Scientist: A phenylalanine on a helix of the target, a YbjN domain-containing protein from an unclassified Clostridium, faces a 94-residue minibinder.

The target: MMRNAELFKGYLDKNNLYADTWSEGEKTFFQFQQKLKSGPAGRLLVIFGGDTLVSVYALDYVSLSNTARKDYMYRVLNDLNMKYTYHKFLLDQDNNIMTSSFIPFSNNFSEEVVMELLFGSLNVMEEEYATLMKAMWS

The starting binder: SREERQVRFLAFMAAKGAEGFSPEEVEELVRQALIEAGYPQETVERMLEVFRSSEDKLAGVMNVARELAREDPELAHEWAASLLVPVMEARKKQ

Folding the sequences together gives this model.
Amino acid sequence: MMRNAELFKGYLDKNNLYADTWSEGEKTFFQFQQKLKSGPAGRLLVIFGGDTLVSVYALDYVSLSNTARKDYMYRVLNDLNMKYTYHKFLLDQDNNIMTSSFIPFSNNFSEEVVMELLFGSLNVMEEEYATLMKAMWS
Amino acid sequence: SREERQVRFLAFMAAKGAEGFSPEEVEELVRQALIEAGYPQETVERMLEVFRSSEDKLAGVMNVARELAREDPELAHEWAASLLVPVMEARKKQ
């Protein structure tokens, strides 16, 4: 929905926060680039899909370069998925580890809920970077 | 600049994450992050005064972020990233 994306853009503007913003069809995208204390540089992507769905992705997070550990990494990712309620750890088609979160909104959109998911995404990235690197190389 | 935008984003996330904290608790987190980032003591004291003279905790964090980023965006980024970590850890215990 363009309304919820407009509300989110207004929230960012009010708080002097910048995101690269663009639209493709009915979807609106907001991208933040950041570097965490312990983790790699990465991208947070917020996607407004039509009227109801908001998706939050953490991309460019960890690349599985030691492919001999792929089966073990699946087990580690499953354990992480059991640990976190609002964030899924995924291995994508290019062997990059990413996180995803999804919220359906009906007529009760909340910018603060989106920001809470962004905070949580930063948290799991910072907290679990060492876990993923240990699984890949130890 | 891109660095300044990143500092503001991380500082804002830290301030929102610390919303349930007292101003005194946030001030201590700001102090420790300044020390960890390597700021000299006179800058630490100056920035704590910026924090204290601000309207509220959120404004305080963002005013410090703006001042630090204007002077040295790369070091300000280290401060903001350092600030965010203990906020995240403290949230886990609540």

Colleague: That is the target's F119, which forms a nonpolar patch with M115, L118 and L122. Binder helices 1 and 5 supply most contacts. Every structure and binding change here is computed, not measured.

Scientist: Substituted positions are always the binder's, and the partners they touch are the target's. Take F to L at position 9 with F to M at position 12. F9 rests against F32, L44 and L122, and F12 against Y11, N15, L17 and M115. What's that likely to do to binding?

Colleague: Likely diminish it greatly. L9 touches L17, F32 and Q34, and M12 keeps only N15 and L17. The rings probably fill this surface better.

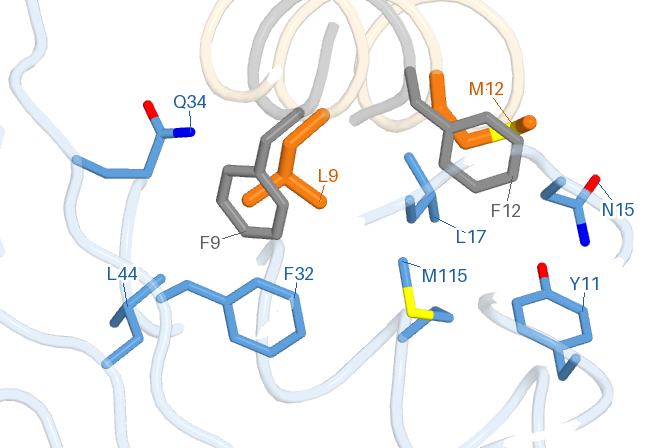
Substitutions F9L and F12M near target F32 and L17, with old side chains gray, new ones orange and target residues blue. Each close-up shows one of several predicted models, with close polar atoms joined by dashes; the text counts only contacts that most of the models share.

Scientist: G17 grazes F119, while R91 touches it and pairs with E116. Is G to M at position 17 with R to K at position 91 an upgrade or a downgrade?

Colleague: A predicted downgrade. M17 reaches E116 and F119, but K91 loses the salt bridge. Binder M13 also leaves L122, so added bulk may disturb the fit.

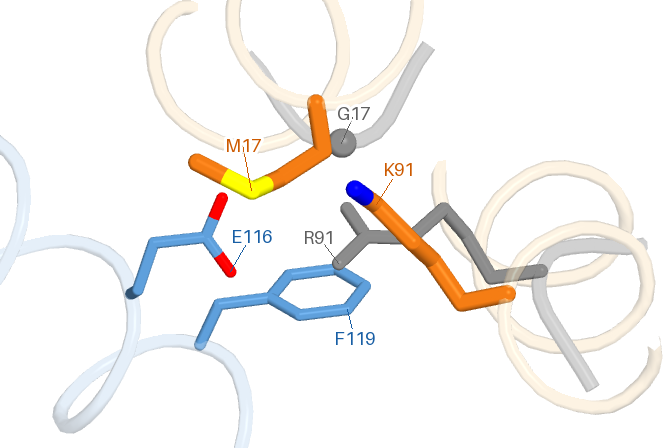
R91K and G17M beside target E116 and F119.

Scientist: Evaluate F to L at position 12 with K to E at position 16, where F12 lies against Y11 and its neighbours and K16 pairs with E112. Better binder, worse or equivalent?

Colleague: Much worse, as modelled. L12 loses Y11, which E16 now hydrogen-bonds. The salt bridge disappears, and an acid near target E112 is plausibly repelled.

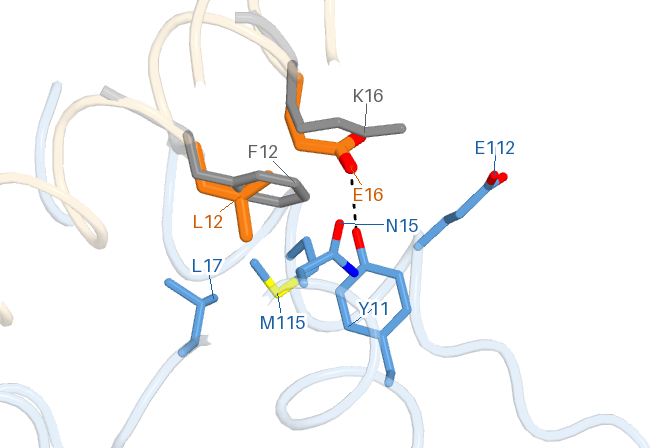
F12L and K16E near target Y11, L17 and E112.

Scientist: R5 leans on Y18, and M88 on F119, N123 and E126. Would ordering R to N at position 5 with M to I at position 88 give me a better binder?

Colleague: Yes, by prediction, and it becomes the current lead. N5 keeps Y18, and I88 adds E127. The branched side chain may sit more snugly, though either substitution could be responsible.

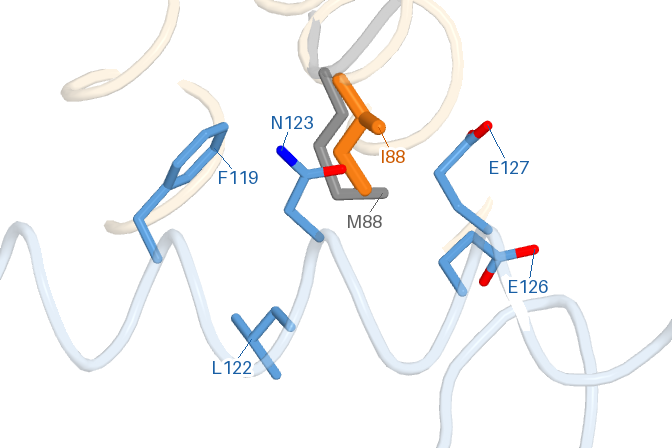
M88I against target F119, N123, E126 and E127.

Scientist: In that lead, R2 hydrogen-bonds Q33, and H77 the backbone of K35. What are R to E at position 2 and H to F at position 77 likely to do to binding?

Colleague: Likely diminish it. E2 only brushes Q33, while F77 lies against K35 and L36. Losing those hydrogen bonds may outweigh new ones made by binder Q6.

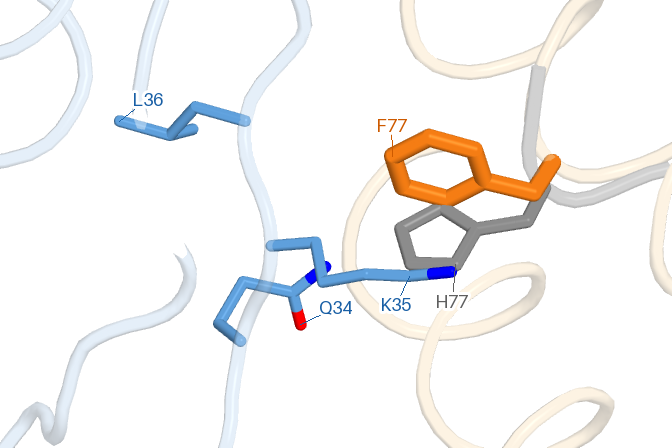
H77F beside target K35 and L36.

Scientist: E89 sits near the like-charged E127, and R91 pairs with E116. Is E to Y at position 89 with R to F at position 91 an upgrade?

Colleague: A large predicted downgrade. Y89 hardly reaches E127, and F91 keeps F119 without the salt bridge. Binder L84 and V85 lose contacts too, suggesting helix 5 sits less well.

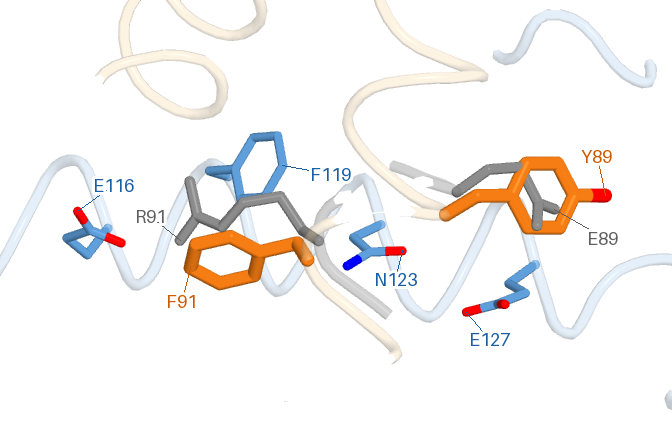
R91F and E89Y near target E116, F119 and E127.

Scientist: Evaluate Q to E at position 6 with H to F at position 77. Q6 touches Q33 and Q34, and H77 holds K35.

Colleague: A far worse binder is expected. E6 keeps only Q34. F77 touches K35, but its ring cannot supply the hydrogen bond, a possible cost in both F77 candidates.

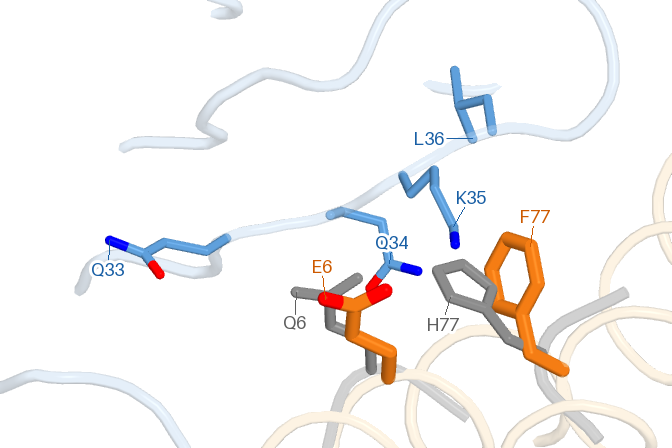
Q6E and H77F beside target Q33, Q34 and K35.

Scientist: F12 covers Y11, N15, L17 and M115, while loop residue G20 has no steady partner. Would F to H at position 12 with G to R at position 20 bind better?

Colleague: No, it is predicted to bind worse. H12 hydrogen-bonds Y11 but leaves M115, and R20 finds no lasting contact. The lost packing may go uncompensated.

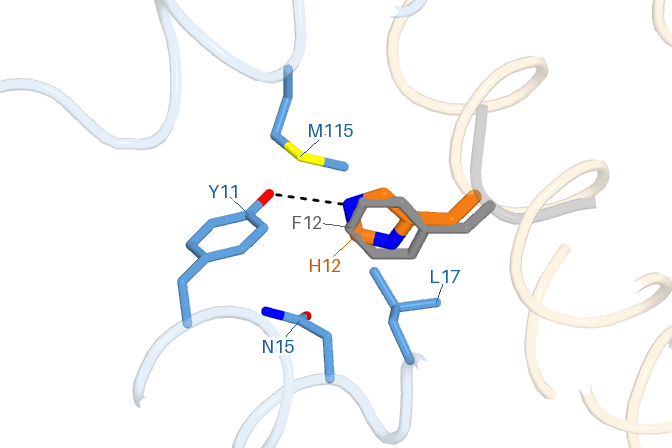
F12H among target Y11, N15, L17 and M115.

Scientist: E36, on helix 2, pairs with K37, and E89 lies near E127. What should E to L at position 36 with E to S at position 89 do to binding?

Colleague: Likely weaken it. Neither new residue engages the target. Binder E78 takes over the bridge to K37, so the contacts leave the decline unclear.

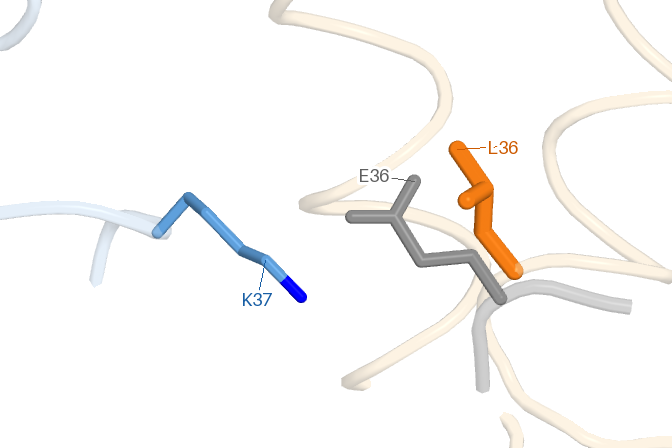
E36L near target K37.

Scientist: M13 nestles among M115, L118, F119 and L122, and K16 pairs with E112. Is M to S at position 13 with K to L at position 16 an upgrade or a downgrade?

Colleague: A steep computed downgrade. S13 merely skims F119 and L122, and L16 skims Y11 and M115. Serine probably leaves the patch underfilled, and leucine cannot form the salt bridge.

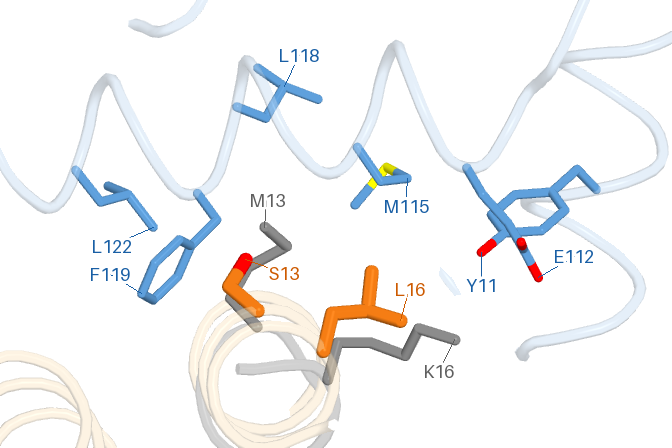
M13S and K16L near target E112, M115, F119 and L122.

Scientist: Evaluate F to L at position 9 with F to A at position 12. F9 touches F32, Q34, L44 and L122, and F12 the surface around L17.

Colleague: Far worse in the prediction. L9 retains only F32, and A12 only L17. Both L9 candidates fall sharply, hinting that this position needs its ring, although neither isolates it.

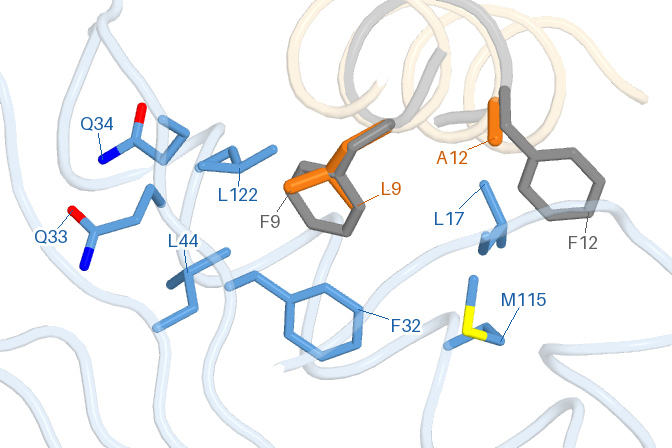
F9L and F12A near target L17, F32 and L44.

Scientist: With N5 against Y18 and E89 near E127, would N to Y at position 5 plus E to H at position 89 give me a better binder?

Colleague: No, a worse one is predicted. Y5 still touches Y18, and H89 hydrogen-bonds E127. These favorable-looking contacts don't explain the result.

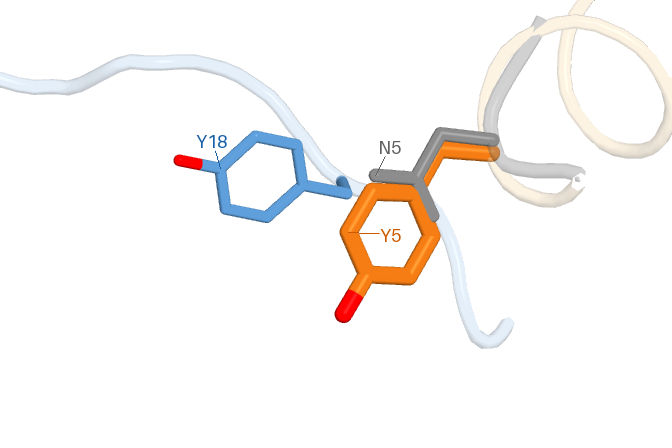
N5Y beside target Y18.

Scientist: What are N to L at position 5, beside Y18, and M to F at position 13, on the nonpolar patch, likely to do to binding?

Colleague: Likely reduce it sharply. Both keep their partners, but binder L84 and I88 lose F119. The rigid ring may crowd the patch that the two helices share.

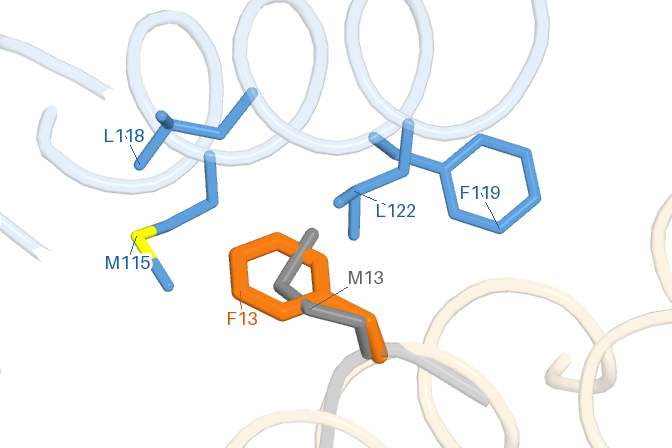
M13F among target M115, L118, F119 and L122.

Scientist: N5 touches Y18, and E36 pairs with K37. Is N to F at position 5 with E to R at position 36 an upgrade?

Colleague: A large downgrade, as modelled. F5 keeps Y18, but R36 has no steady partner, and binder S82 loses its hydrogen bond to K37. Positive charge may push that lysine away.

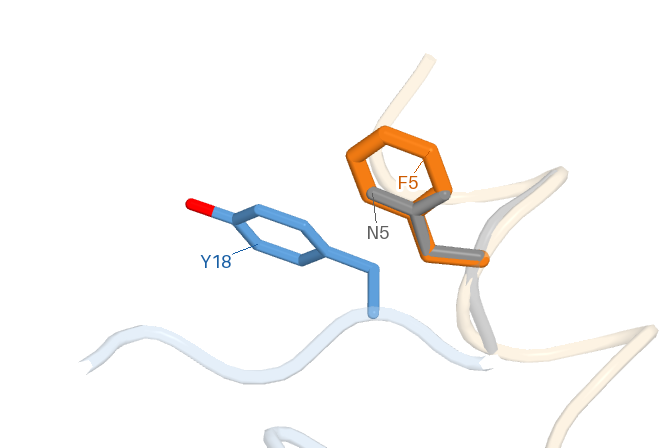
N5F beside target Y18.

Scientist: Evaluate H to N at position 77 with P to A at position 86. H77 touches K35 and bonds to its backbone, while P86 has no regular partner.

Colleague: A better predicted binder, and now the current lead. N77 keeps the hydrogen bond, and A86 stays clear of the target. Binder L10 and A81 gain contacts, though I88 loses F119 and R91 its salt bridge. Removing proline may steady helix 5, but the two effects can't be separated.

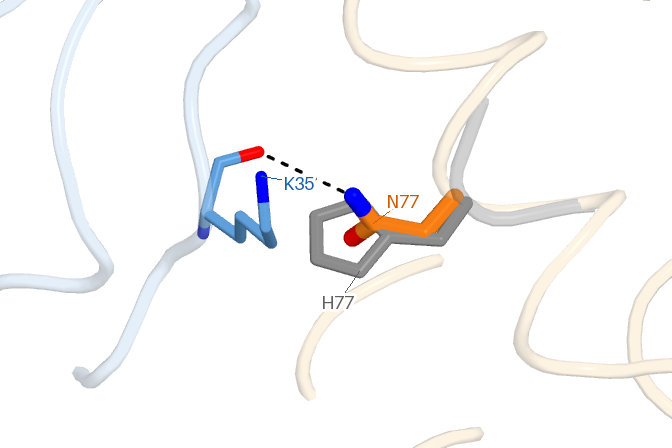
H77N beside target K35.

Scientist: Here E36 pairs with K37, and I88 touches N123, E126 and E127. Would E to T at position 36 with I to M at position 88 bind better?

Colleague: No, predicted binding is about equivalent, so the current lead stays. T36 scarcely reaches K37, and M88 trades E127 for L122. Apparently neither that bridge nor isoleucine is essential.

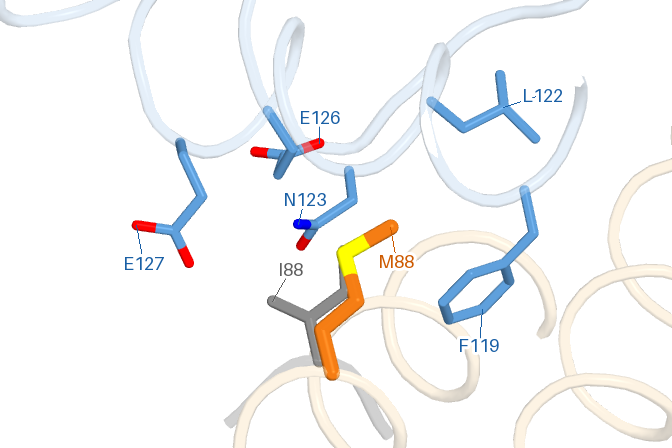
I88M near target L122, N123, E126 and E127.

Scientist: G17 grazes F119, and V85 lies against K37 and E126. What are G to L at position 17 and V to E at position 85 likely to do to binding?

Colleague: Likely diminish it greatly. Binder L17 finds no steady partner. E85 forms a salt bridge with K37, but binder N77 and S82 lose their hydrogen bonds and L84 leaves F119. The new charge may unseat helix 5.

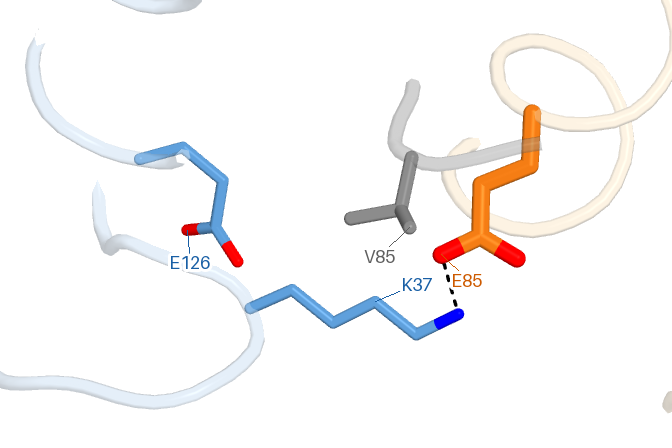
V85E near target K37 and E126.

Scientist: F12 covers Y11, N15, L17 and M115, and M13 the nonpolar patch. Is F to Q at position 12 with M to I at position 13 an upgrade or a downgrade?

Colleague: Neither; a predicted sideways move, which isn't kept. Q12 hydrogen-bonds N15 and touches L17, while I13 holds L118, F119 and L122. Added contacts from binder F9 and K16 may offset the missing ring.

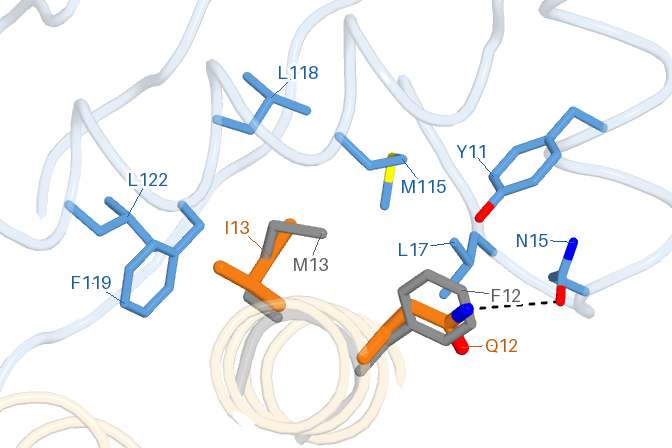
M13I and F12Q near target N15, L17, L118 and F119.

Scientist: Which design comes out best overall?

Colleague: The current lead, carrying N5, N77, A86 and I88, which is predicted to bind far better than the start, with a confidently modelled interface.

Its sequence: SREENQVRFLAFMAAKGAEGFSPEEVEELVRQALIEAGYPQETVERMLEVFRSSEDKLAGVMNVARELAREDPELANEWAASLLVAVIEARKKQ

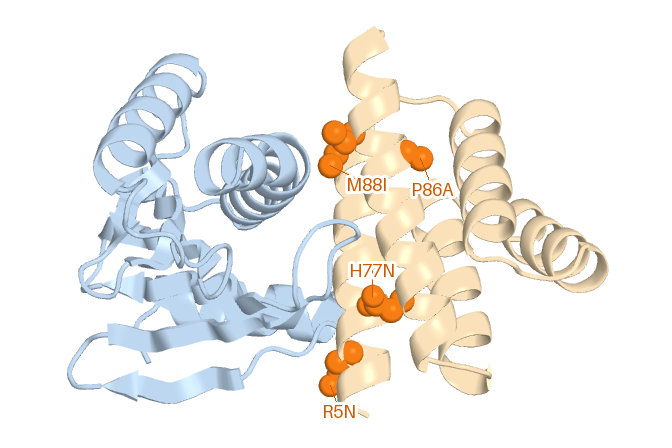
The final complex, with the target pale blue, the binder pale orange and side chains that differ from the start as orange spheres.

Scientist: So what does this target want from a binder?

Colleague: Since the substitutions come in pairs, single-position preferences are inferences. On helix 1, the predictions favor a compact N5 beside Y18, an aromatic F9 against F32 and L44, and a medium-sized nonpolar residue at 13 on the F119 patch. Position 12 suits phenylalanine, though glutamine is tolerated alongside I13, and K16 supplies a positive partner for E112.

On helix 5, they favor a hydrogen-bonding side chain at 77 for the backbone of K35, S82 bonded to K37, nonpolar residues at 84, 85 and 88, alanine over proline at 86, and arginine at 91. They disfavor candidates with serine or a ring at 13, bulk at 17, large hydrophobic residues at 5, reversed charges at 16 or 36, or an acid at 85.